Target: Fe-containing alcohol dehydrogenase-like C-terminal domain-containing protein, from Thermodesulfobacteriota (possibly one domain of the full protein): MIEHSLSALYDIAHGAGLSIVIPGWMAYKAEQQPAKFAQFAERVFGCNEGDEQERAQAGIAALKGWFAKIDSPVTLEAGGIPAGDIPAIAENATMLAQKWGLTEYSNDVIASILKRCC
Starting binder, a minibinder of 85 residues: AEVLELLIDFFRVYKKLFKKQEKLQRKAKRRKKKGKKEKRVKRIIRKAFKILAKIFNYFVANWDNPDTKKIRKLLRKARRLLRKI

Here is the predicted structure of the unmutated complex.
Amino acid sequence: MIEHSLSALYDIAHGAGLSIVIPGWMAYKAEQQPAKFAQFAERVFGCNEGDEQERAQAGIAALKGWFAKIDSPVTLEAGGIPAGDIPAIAENATMLAQKWGLTEYSNDVIASILKRCC
Amino acid sequence: AEVLELLIDFFRVYKKLFKKQEKLQRKAKRRKKKGKKEKRVKRIIRKAFKILAKIFNYFVANWDNPDTKKIRKLLRKARRLLRKI
């Protein structure tokens, strides 16, 4: 839903929208449920130090580094999207989340995910 | 284990697609215009990234119990498109 809102509002390619949103969403979800993200971090990036939460966040940082190395944007600003636009993006994405029955993703949750994309 | 495997596969496909897109952009820059083959490849890459966006939505929508059969089917579609380029 958030990536669809970016594509609809800013005419950016899906690949660029994905590299902006995925790390932010992963950071949000890993705070609640780090285990799978820690396993991902270990297998893909060799992040083996620290507790589950620390490994999960290190893996997300490594993923952002990987996107940046291939010149895909990893922040809203890098994608040409001002952080001041977060309220408008969140409003659009909330309507899509409601339409799709995604009750976890309230306006506040979506806005917090978008802030993690900065 | 199955969800982790699908997530890893998702990023492998993403990496391959993005590298193909970069290569296409470098070719277009050197030639100053795109030929028919380059326009076809661009459309295929866009379609494949659209599939990846759909897969990401399935992960987001139900992270606790994602529809792994649907995700696997979509990954096969994206890999088929990738083989065409």

All structures and all effects on binding described here are computed from models, and no experiment has yet tested them.

The starting design is the first parent. Its Phe59, on the binder's second helix, only grazes the target's Trp25. The edit F59E puts a negatively charged side chain in place of this oily ring. What should happen to predicted binding?

Result: F59E is predicted to be harmless, with no real change, and the parent stays as it was. Glu59 finds no steady partner on the target, while the backbone of the binder's Trp63 gains a hydrogen bond to the target's Lys36. Phe59 probably had little contact to lose.

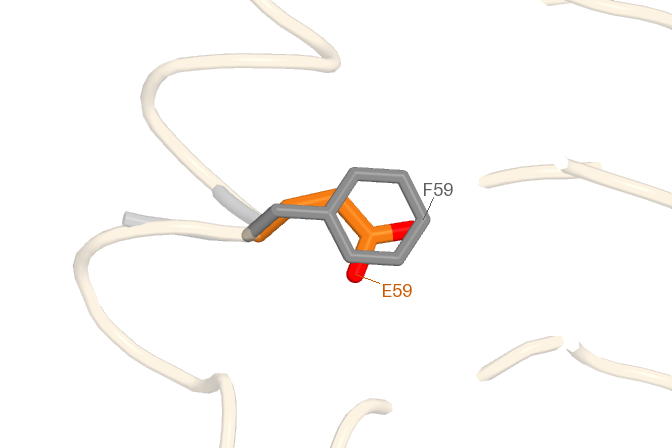
Close-up of F59E, with the old side chain in gray and the new one in orange; no target residue is close enough to be drawn. The close-ups each come from a single predicted structure, whose polar contacts are dashed; the description keeps to bonds found in a majority of the models.

The next variant carries E22G + V60F. Glu22, on the first helix, sits near the target's Asp71, and both are negative. Val60, on the second helix, packs against the target's Met1, Trp25 and Tyr105, and its backbone hydrogen-bonds to Tyr105. Does removing a charge while enlarging an oily side chain help?

Result: the pair is predicted to bind worse than the parent, and neither edit is kept. Gly22 makes no steady contact. Phe60 keeps all of Val60's contacts and adds Ile2 and Ile113, so the contacts don't explain the loss. Glycine tends to loosen helices, which may matter, but the two edits can't be separated here.

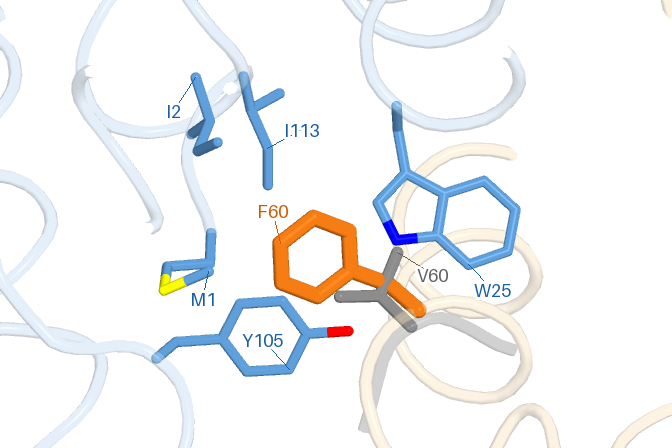
Close-up of V60F, with target residues Met1, Ile2, Trp25, Tyr105 and Ile113.

Leu52, on the second helix, lies at the margin, just within reach of the target's Leu18. The edit L52N swaps an oily side chain for a polar one of similar size. Is that a costly exchange?

Result: predicted binding is essentially level with the parent, which remains in place. Asn52 grazes Leu18 much as leucine did, and the backbone of the binder's Trp63 again gains a hydrogen bond to the target's Lys36. A side chain with so little contact probably has little say in binding.

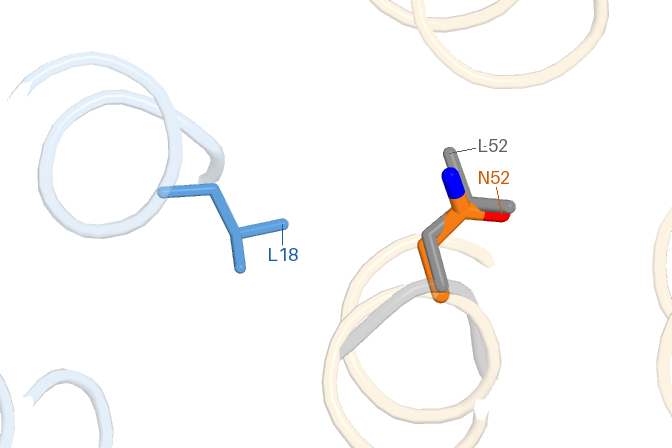
Close-up of L52N, with the target's Leu18.

Phe18, on the first helix, packs against the target's Ile70, Asp71 and Ser72. The edit F18L keeps the position oily but trades the aromatic ring for a smaller, branched side chain. Is the ring worth keeping?

Result: F18L is predicted to be helpful, a plain improvement, and it is carried forward into a new parent. Leu18 touches the target's Phe67, Ile70 and Ser72. Nearby, the binder's Tyr14 gains a side-chain hydrogen bond to the backbone of Ser19 and packs against Ile22. One possible reason is that an oily side chain gains little beside charged Asp71, a contact that leucine gives up.

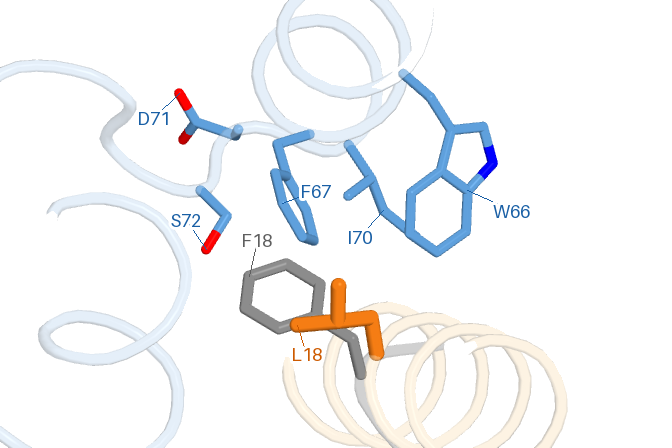
Close-up of F18L, with target residues Trp66, Phe67, Ile70, Asp71 and Ser72.

Now F10L + N57I is tried on the parent with Leu18. Phe10, on the first helix, packs against the target's Ile22. Asn57, on the second, uses its side chain to hydrogen-bond to the backbone of the target's Met1, and it also packs against Trp100. Can two oily, branched side chains do these jobs?

Result: the pair is predicted to destabilize the complex severely, and the parent is unchanged. The model no longer places the binder on the target with any confidence, so no new contacts can be read. Isoleucine can't make a side-chain hydrogen bond, and leucine has no ring; either loss might contribute, and this variant doesn't say which.

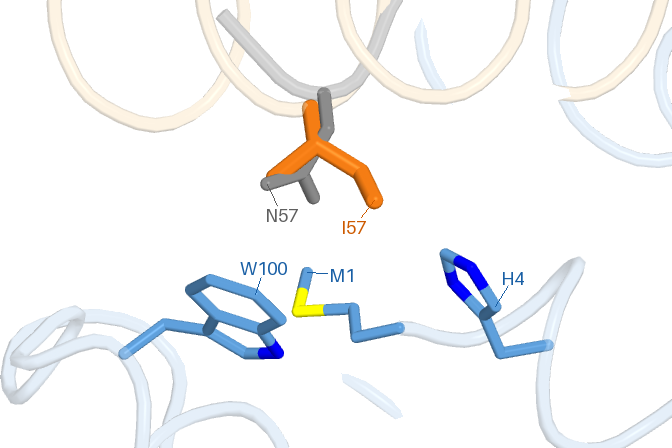
Close-up of N57I, with target residues Met1, His4 and Trp100.

Position 18 comes up again. In the parent, Leu18 packs against the target's Phe67, Ile70 and Ser72. The edit L18Y brings back an aromatic ring, this time with a hydroxyl group. Would you expect a gain, a loss or neither?

Result: neither; L18Y is predicted to be harmless, and Leu18 stays. Tyr18 itself packs only against Ser72. The binder's Tyr14 gains contacts with Gly15 and Ile70 and a hydrogen bond to Ser19, while Val3 loses Lys36 and Ile8 loses Phe40 and Arg43. These gains and losses may roughly cancel.

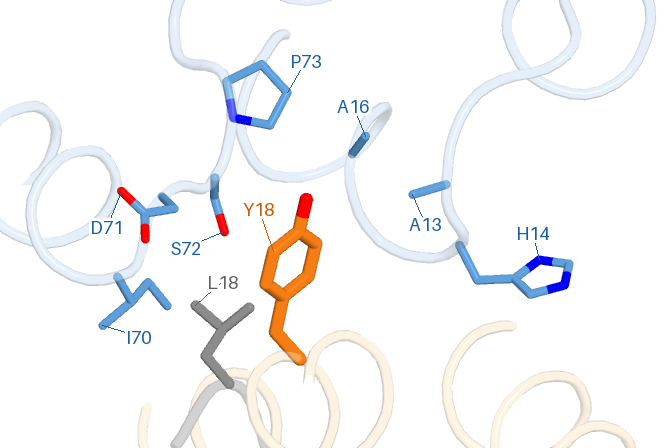
Close-up of L18Y, with target residues Ala13, His14, Ala16, Ile70, Asp71, Ser72 and Pro73.

Phe11, on the first helix, has a wide set of neighbors on the target: Ile22, Met26, Phe40, Leu63 and Phe67. The edit F11I replaces it with a smaller side chain that is still oily. Does such a well-connected residue tolerate trimming?

Result: this variant is predicted to bind better, by a plain margin, and Ile11 joins Leu18 in the new parent. Ile11 packs against only Phe40 and Leu63, although the binder's Leu7 picks up Phe37. A shorter contact list comes with a better prediction, so the contacts alone don't account for the gain.

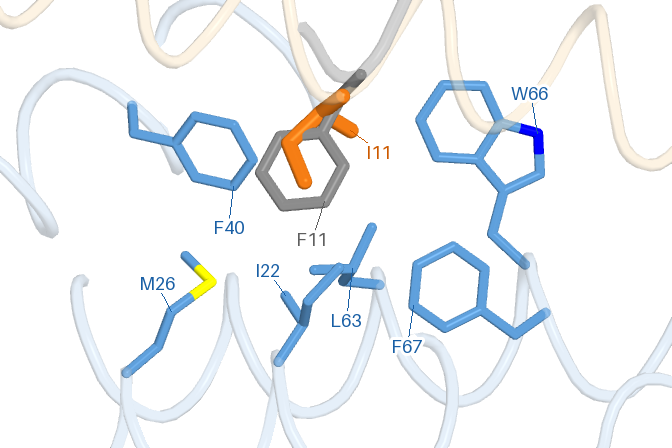
Close-up of F11I, with target residues Ile22, Met26, Phe40, Leu63, Trp66 and Phe67.

Phe10 is next to Ile11 in sequence, and its one packing partner is the target's Ile22. The edit F10V, made alone, keeps the position oily but removes much of its bulk. With just one partner at stake, how much can it matter?

Result: a great deal; predicted binding is far weaker, and Phe10 stays. Val10 has no steady contact with the target. The binder's Leu7 also loses Phe37 and Phe40, and Ala53 loses His14, while a new hydrogen bond from Trp63 to Gln33 doesn't make up for it. Valine is probably too small to keep hold of Ile22.

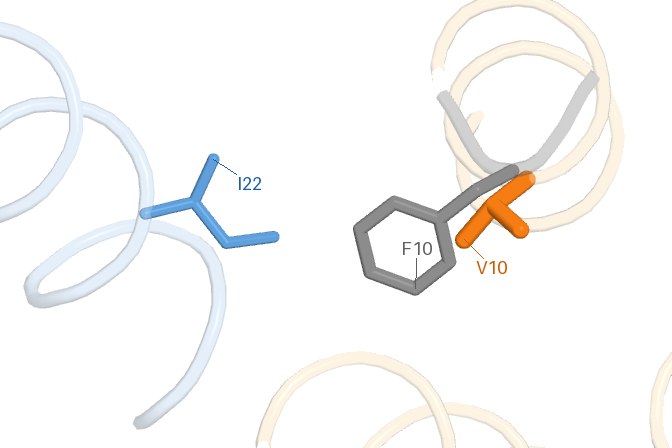
Close-up of F10V, with the target's Ile22.

The variant L18G + V60H changes both helices. Leu18 packs against the target's Phe67, Ile70 and Ser72. Val60 packs against Met1, Trp25 and Tyr105, with a backbone hydrogen bond to Tyr105. Could a polar ring at 60 make up for a bare glycine at 18?

Result: no; the complex is predicted to be strongly destabilized, and the parent stands. Gly18 just grazes Ile70. His60 gains a side-chain hydrogen bond to the backbone of Met1 and keeps its own backbone bond to Tyr105, but it no longer packs against that residue. The lost oily surface at 18 is a likely contributor, though the edits came together.

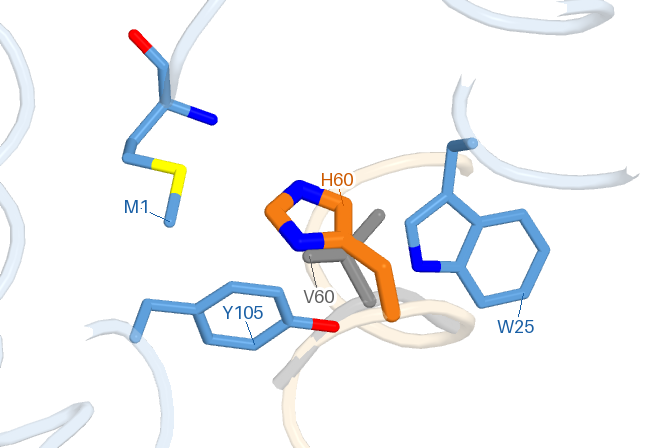
Close-up of V60H, with target residues Met1, Trp25 and Tyr105.

Ala53, on the second helix, is a small residue packed against the target's His14 and Leu18. The edit A53D adds a negative charge there. Does the charge upset the interface?

Result: A53D is predicted to make no real difference, and alanine is kept. Asp53 gives up both packing contacts and lies near the target's Glu3, which is also negative. That looks unfavorable on paper, yet the prediction doesn't move, and the contacts don't show why.

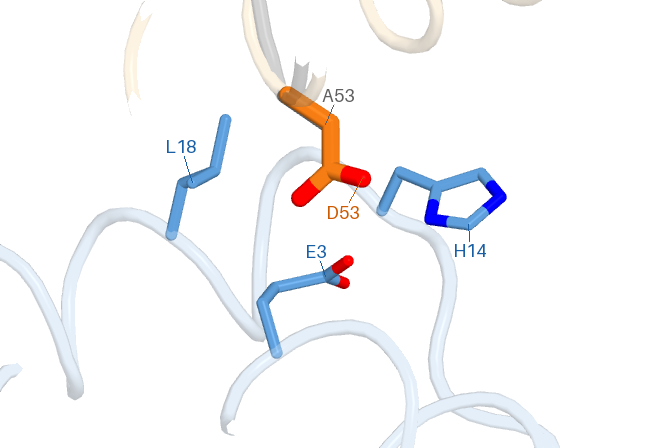
Close-up of A53D, with target residues Glu3, His14 and Leu18.

Tyr14, in the middle of the first helix, does two kinds of work. Its side chain hydrogen-bonds to the backbone of the target's Gly15 and Ser19, and it packs against Leu18, Ser19, Ile22 and Phe67. The edit Y14M can keep the packing but not the hydrogen bonds. Which matters more?

Result: predicted binding holds level, and the parent keeps its tyrosine. Met14 packs against the same four target residues without either hydrogen bond. The inference is that oily contact carries much of this position's value.

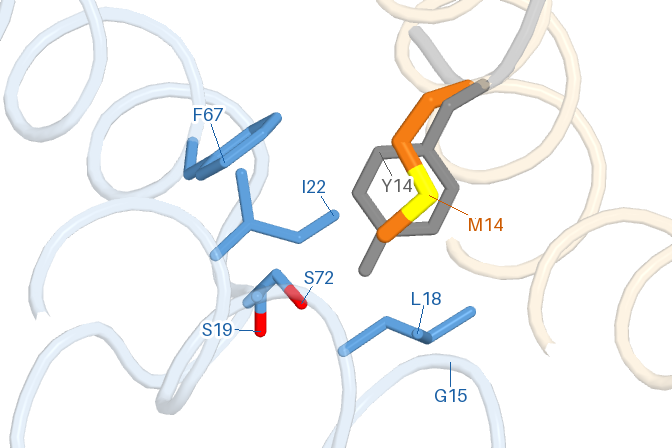
Close-up of Y14M, with target residues Gly15, Leu18, Ser19, Ile22, Phe67 and Ser72.

Phe56, on the second helix, packs against the target's Leu18, Val21, Ile22 and Trp25. The edit F56W offers a larger aromatic side chain. Is there something to gain from more surface?

Result: F56W is predicted to be harmless but no better, so Phe56 remains. Trp56 keeps Leu18, Ile22 and Trp25, and exchanges Val21 for Met26. Elsewhere, the binder's Val60 loses its packing on Met1 and Tyr105, and Leu7 swaps Phe37 for Met26. The extra bulk may be offset by these losses.

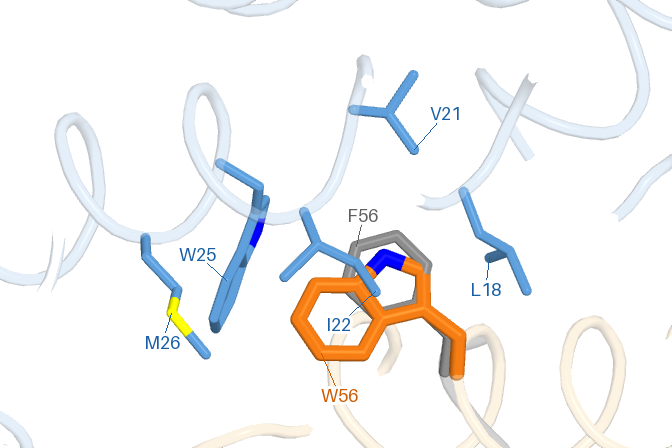
Close-up of F56W, with target residues Leu18, Val21, Ile22, Trp25 and Met26.

The same position is tested in the other direction by F56H, which puts a smaller, more polar ring where Phe56 meets Leu18, Val21, Ile22 and Trp25. Will this oily patch reject it?

Result: not according to the prediction, which shows no meaningful change from the parent; phenylalanine stays. His56 still packs against Leu18, Ile22 and Trp25, losing only Val21, while the binder's Ala53 loses His14. Keeping most of the ring's contacts is the probable reason.

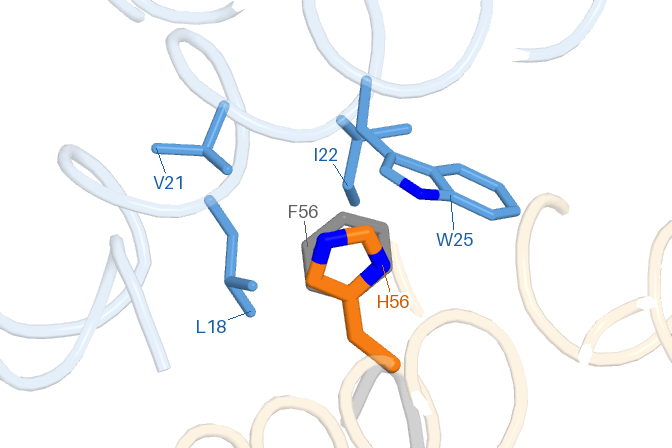
Close-up of F56H, with target residues Leu18, Val21, Ile22 and Trp25.

Arg12, on the first helix, does little more than brush the target's Arg43, another positive residue. The edit R12W replaces the charge with a large aromatic side chain. Does a new oily contact bring stronger predicted binding?

Result: R12W is predicted to leave binding about where it was, and Arg12 is retained. Trp12 does pack against the target's Trp66, one aromatic side chain against another. The contacts don't show why this brings no benefit.

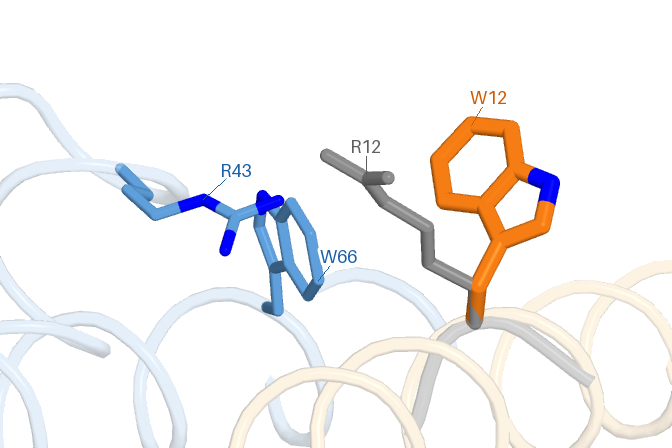
Close-up of R12W, with target residues Arg43 and Trp66.

The variant Y14W + E22L adds oily character at two places on the first helix. Tyr14 has its hydrogen bonds to the backbone of Gly15 and Ser19 and its packing on Leu18, Ser19, Ile22 and Phe67. Glu22 again lies near the like-charged Asp71 of the target. Is more oil better?

Result: the pair is predicted to bind far worse, and both original residues stay. Trp14 keeps the four packing partners but loses the hydrogen bonds, and Leu22 only skims Ile70 and Asp71. Contacts made by the binder's Leu7, Ile8 and Ala53 with Phe37, Phe40 and His14, respectively, disappear too. Since Met14 also lacks those hydrogen bonds without harm, their loss alone is a poor explanation; tryptophan's bulk or the edit at 22 may be involved.

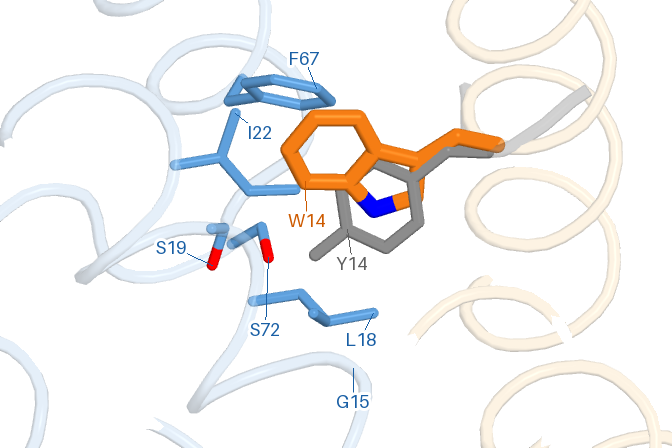
Close-up of Y14W, with target residues Gly15, Leu18, Ser19, Ile22, Phe67 and Ser72.

Next comes L7F + N57D. Leu7, on the first helix, packs against the target's Phe37 and Phe40. Asn57, on the second, hydrogen-bonds through its side chain to the backbone of Met1. One edit adds a ring, the other a negative charge. How does the pair fare?

Result: it is predicted to stabilize the complex, a plain improvement, and both edits enter the new parent beside Ile11 and Leu18. Phe7 packs against Trp25, Met26 and Phe40. Asp57 keeps the bond to Met1's backbone, adds a hydrogen bond to His4 and packs against Trp100. Aromatic contact and the added polar bond both look favorable, but the credit can't be divided between them.

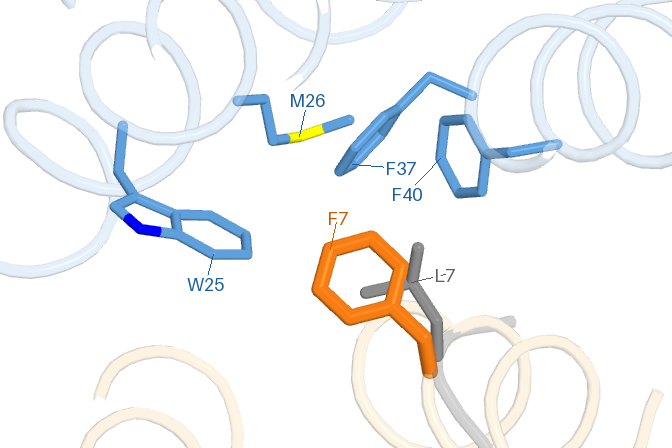
Close-up of L7F, with target residues Trp25, Met26, Phe37 and Phe40.

The variant K15M + W63F is made on that parent. Lys15, on the first helix, packs against the target's Trp66. Trp63, in the loop after the second helix, packs against Trp25, Lys29, Lys36 and Phe37. What do a lost charge and a smaller ring do?

Result: predicted binding is neither stronger nor weaker to any clear degree, and the parent is kept. Met15 still packs against Trp66, and Phe63 holds Trp25, Lys36 and Phe37 while dropping Lys29. Similar contacts probably explain the similar outcome.

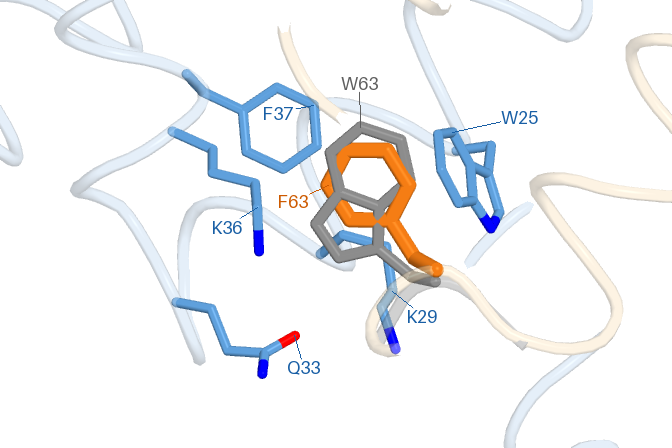
Close-up of W63F, with target residues Trp25, Lys29, Gln33, Lys36 and Phe37.

K15V + K19F replaces two lysines on the first helix, each packed against the target's Trp66, with oily side chains. Does this region favor oil over charge?

Result: the swap is predicted to be harmless, with no advantage, and both lysines remain. Val15 packs against Trp66 and Phe67, but Phe19 just reaches Ile70. The binder's Ile8 gains Phe40, while Leu18 loses Trp66. This mix of gains and losses fits a level result.

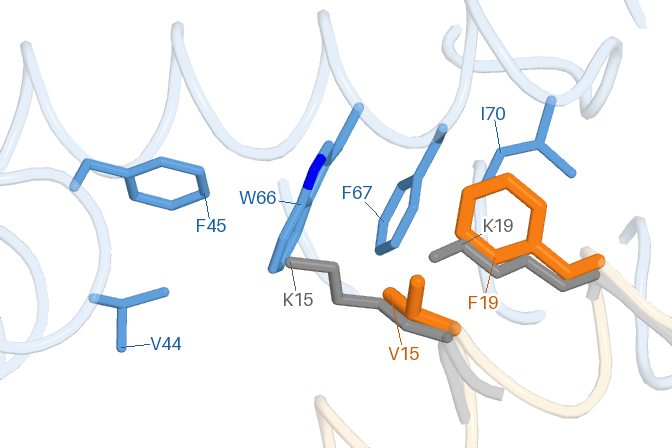
Close-up of K15V and K19F, with target residues Val44, Phe45, Trp66, Phe67 and Ile70.

The best design overall is therefore the parent carrying L7F + F11I + F18L + N57D, predicted to bind far better than the starting design: AEVLELFIDFIRVYKKLLKKQEKLQRKAKRRKKKGKKEKRVKRIIRKAFKILAKIFDYFVANWDNPDTKKIRKLLRKARRLLRKI

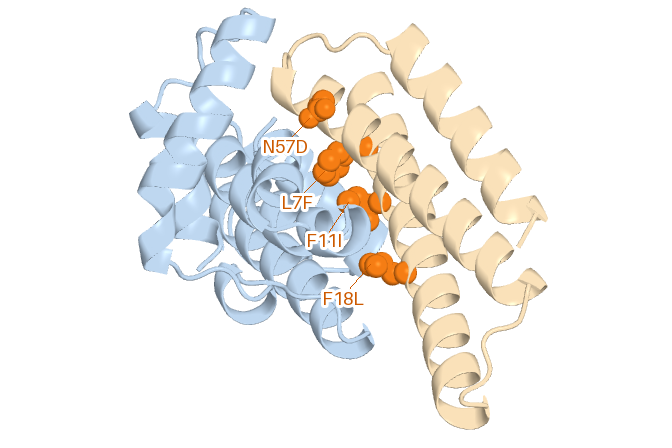
The whole final complex, with the target in pale blue, the binder in pale orange, and the side chains that differ from the start shown as orange spheres.

What does this target want from a binder? The predictions favor two helices that lay oily side chains along its own oily surface, with a few polar contacts at the edges. Phe10 is the clearest requirement: valine there is strongly unfavorable, and leucine also appeared in a failed pair, so an aromatic ring facing Ile22 is the safe choice. Bigger is not always better, however. Isoleucine is favored over phenylalanine at 11, and leucine over phenylalanine at 18, where tyrosine does as well as leucine but glycine appeared in a badly failing pair.

Position 14 needs packing on Leu18, Ile22 and Phe67, which tyrosine or methionine can supply; tryptophan is doubtful, having been seen only beside E22L. Position 56 accepts phenylalanine, tryptophan or histidine. At 57, a side chain able to hydrogen-bond near Met1 and His4 looks sensible. Aspartate there and phenylalanine at 7 are favored as a pair, with their separate shares unknown. Val60 and Glu22 are best left alone for now, since every variant that changed either was predicted to be worse, though always with a second edit present.

Other positions are forgiving. Edits at 12, 52, 53 and 59 changed little singly, as did those at 15, 19 and 63 in pairs, so they offer room for other design needs. The main things to avoid are shrinking Phe10, baring position 18, and assuming that extra bulk or a longer list of contacts means stronger predicted binding.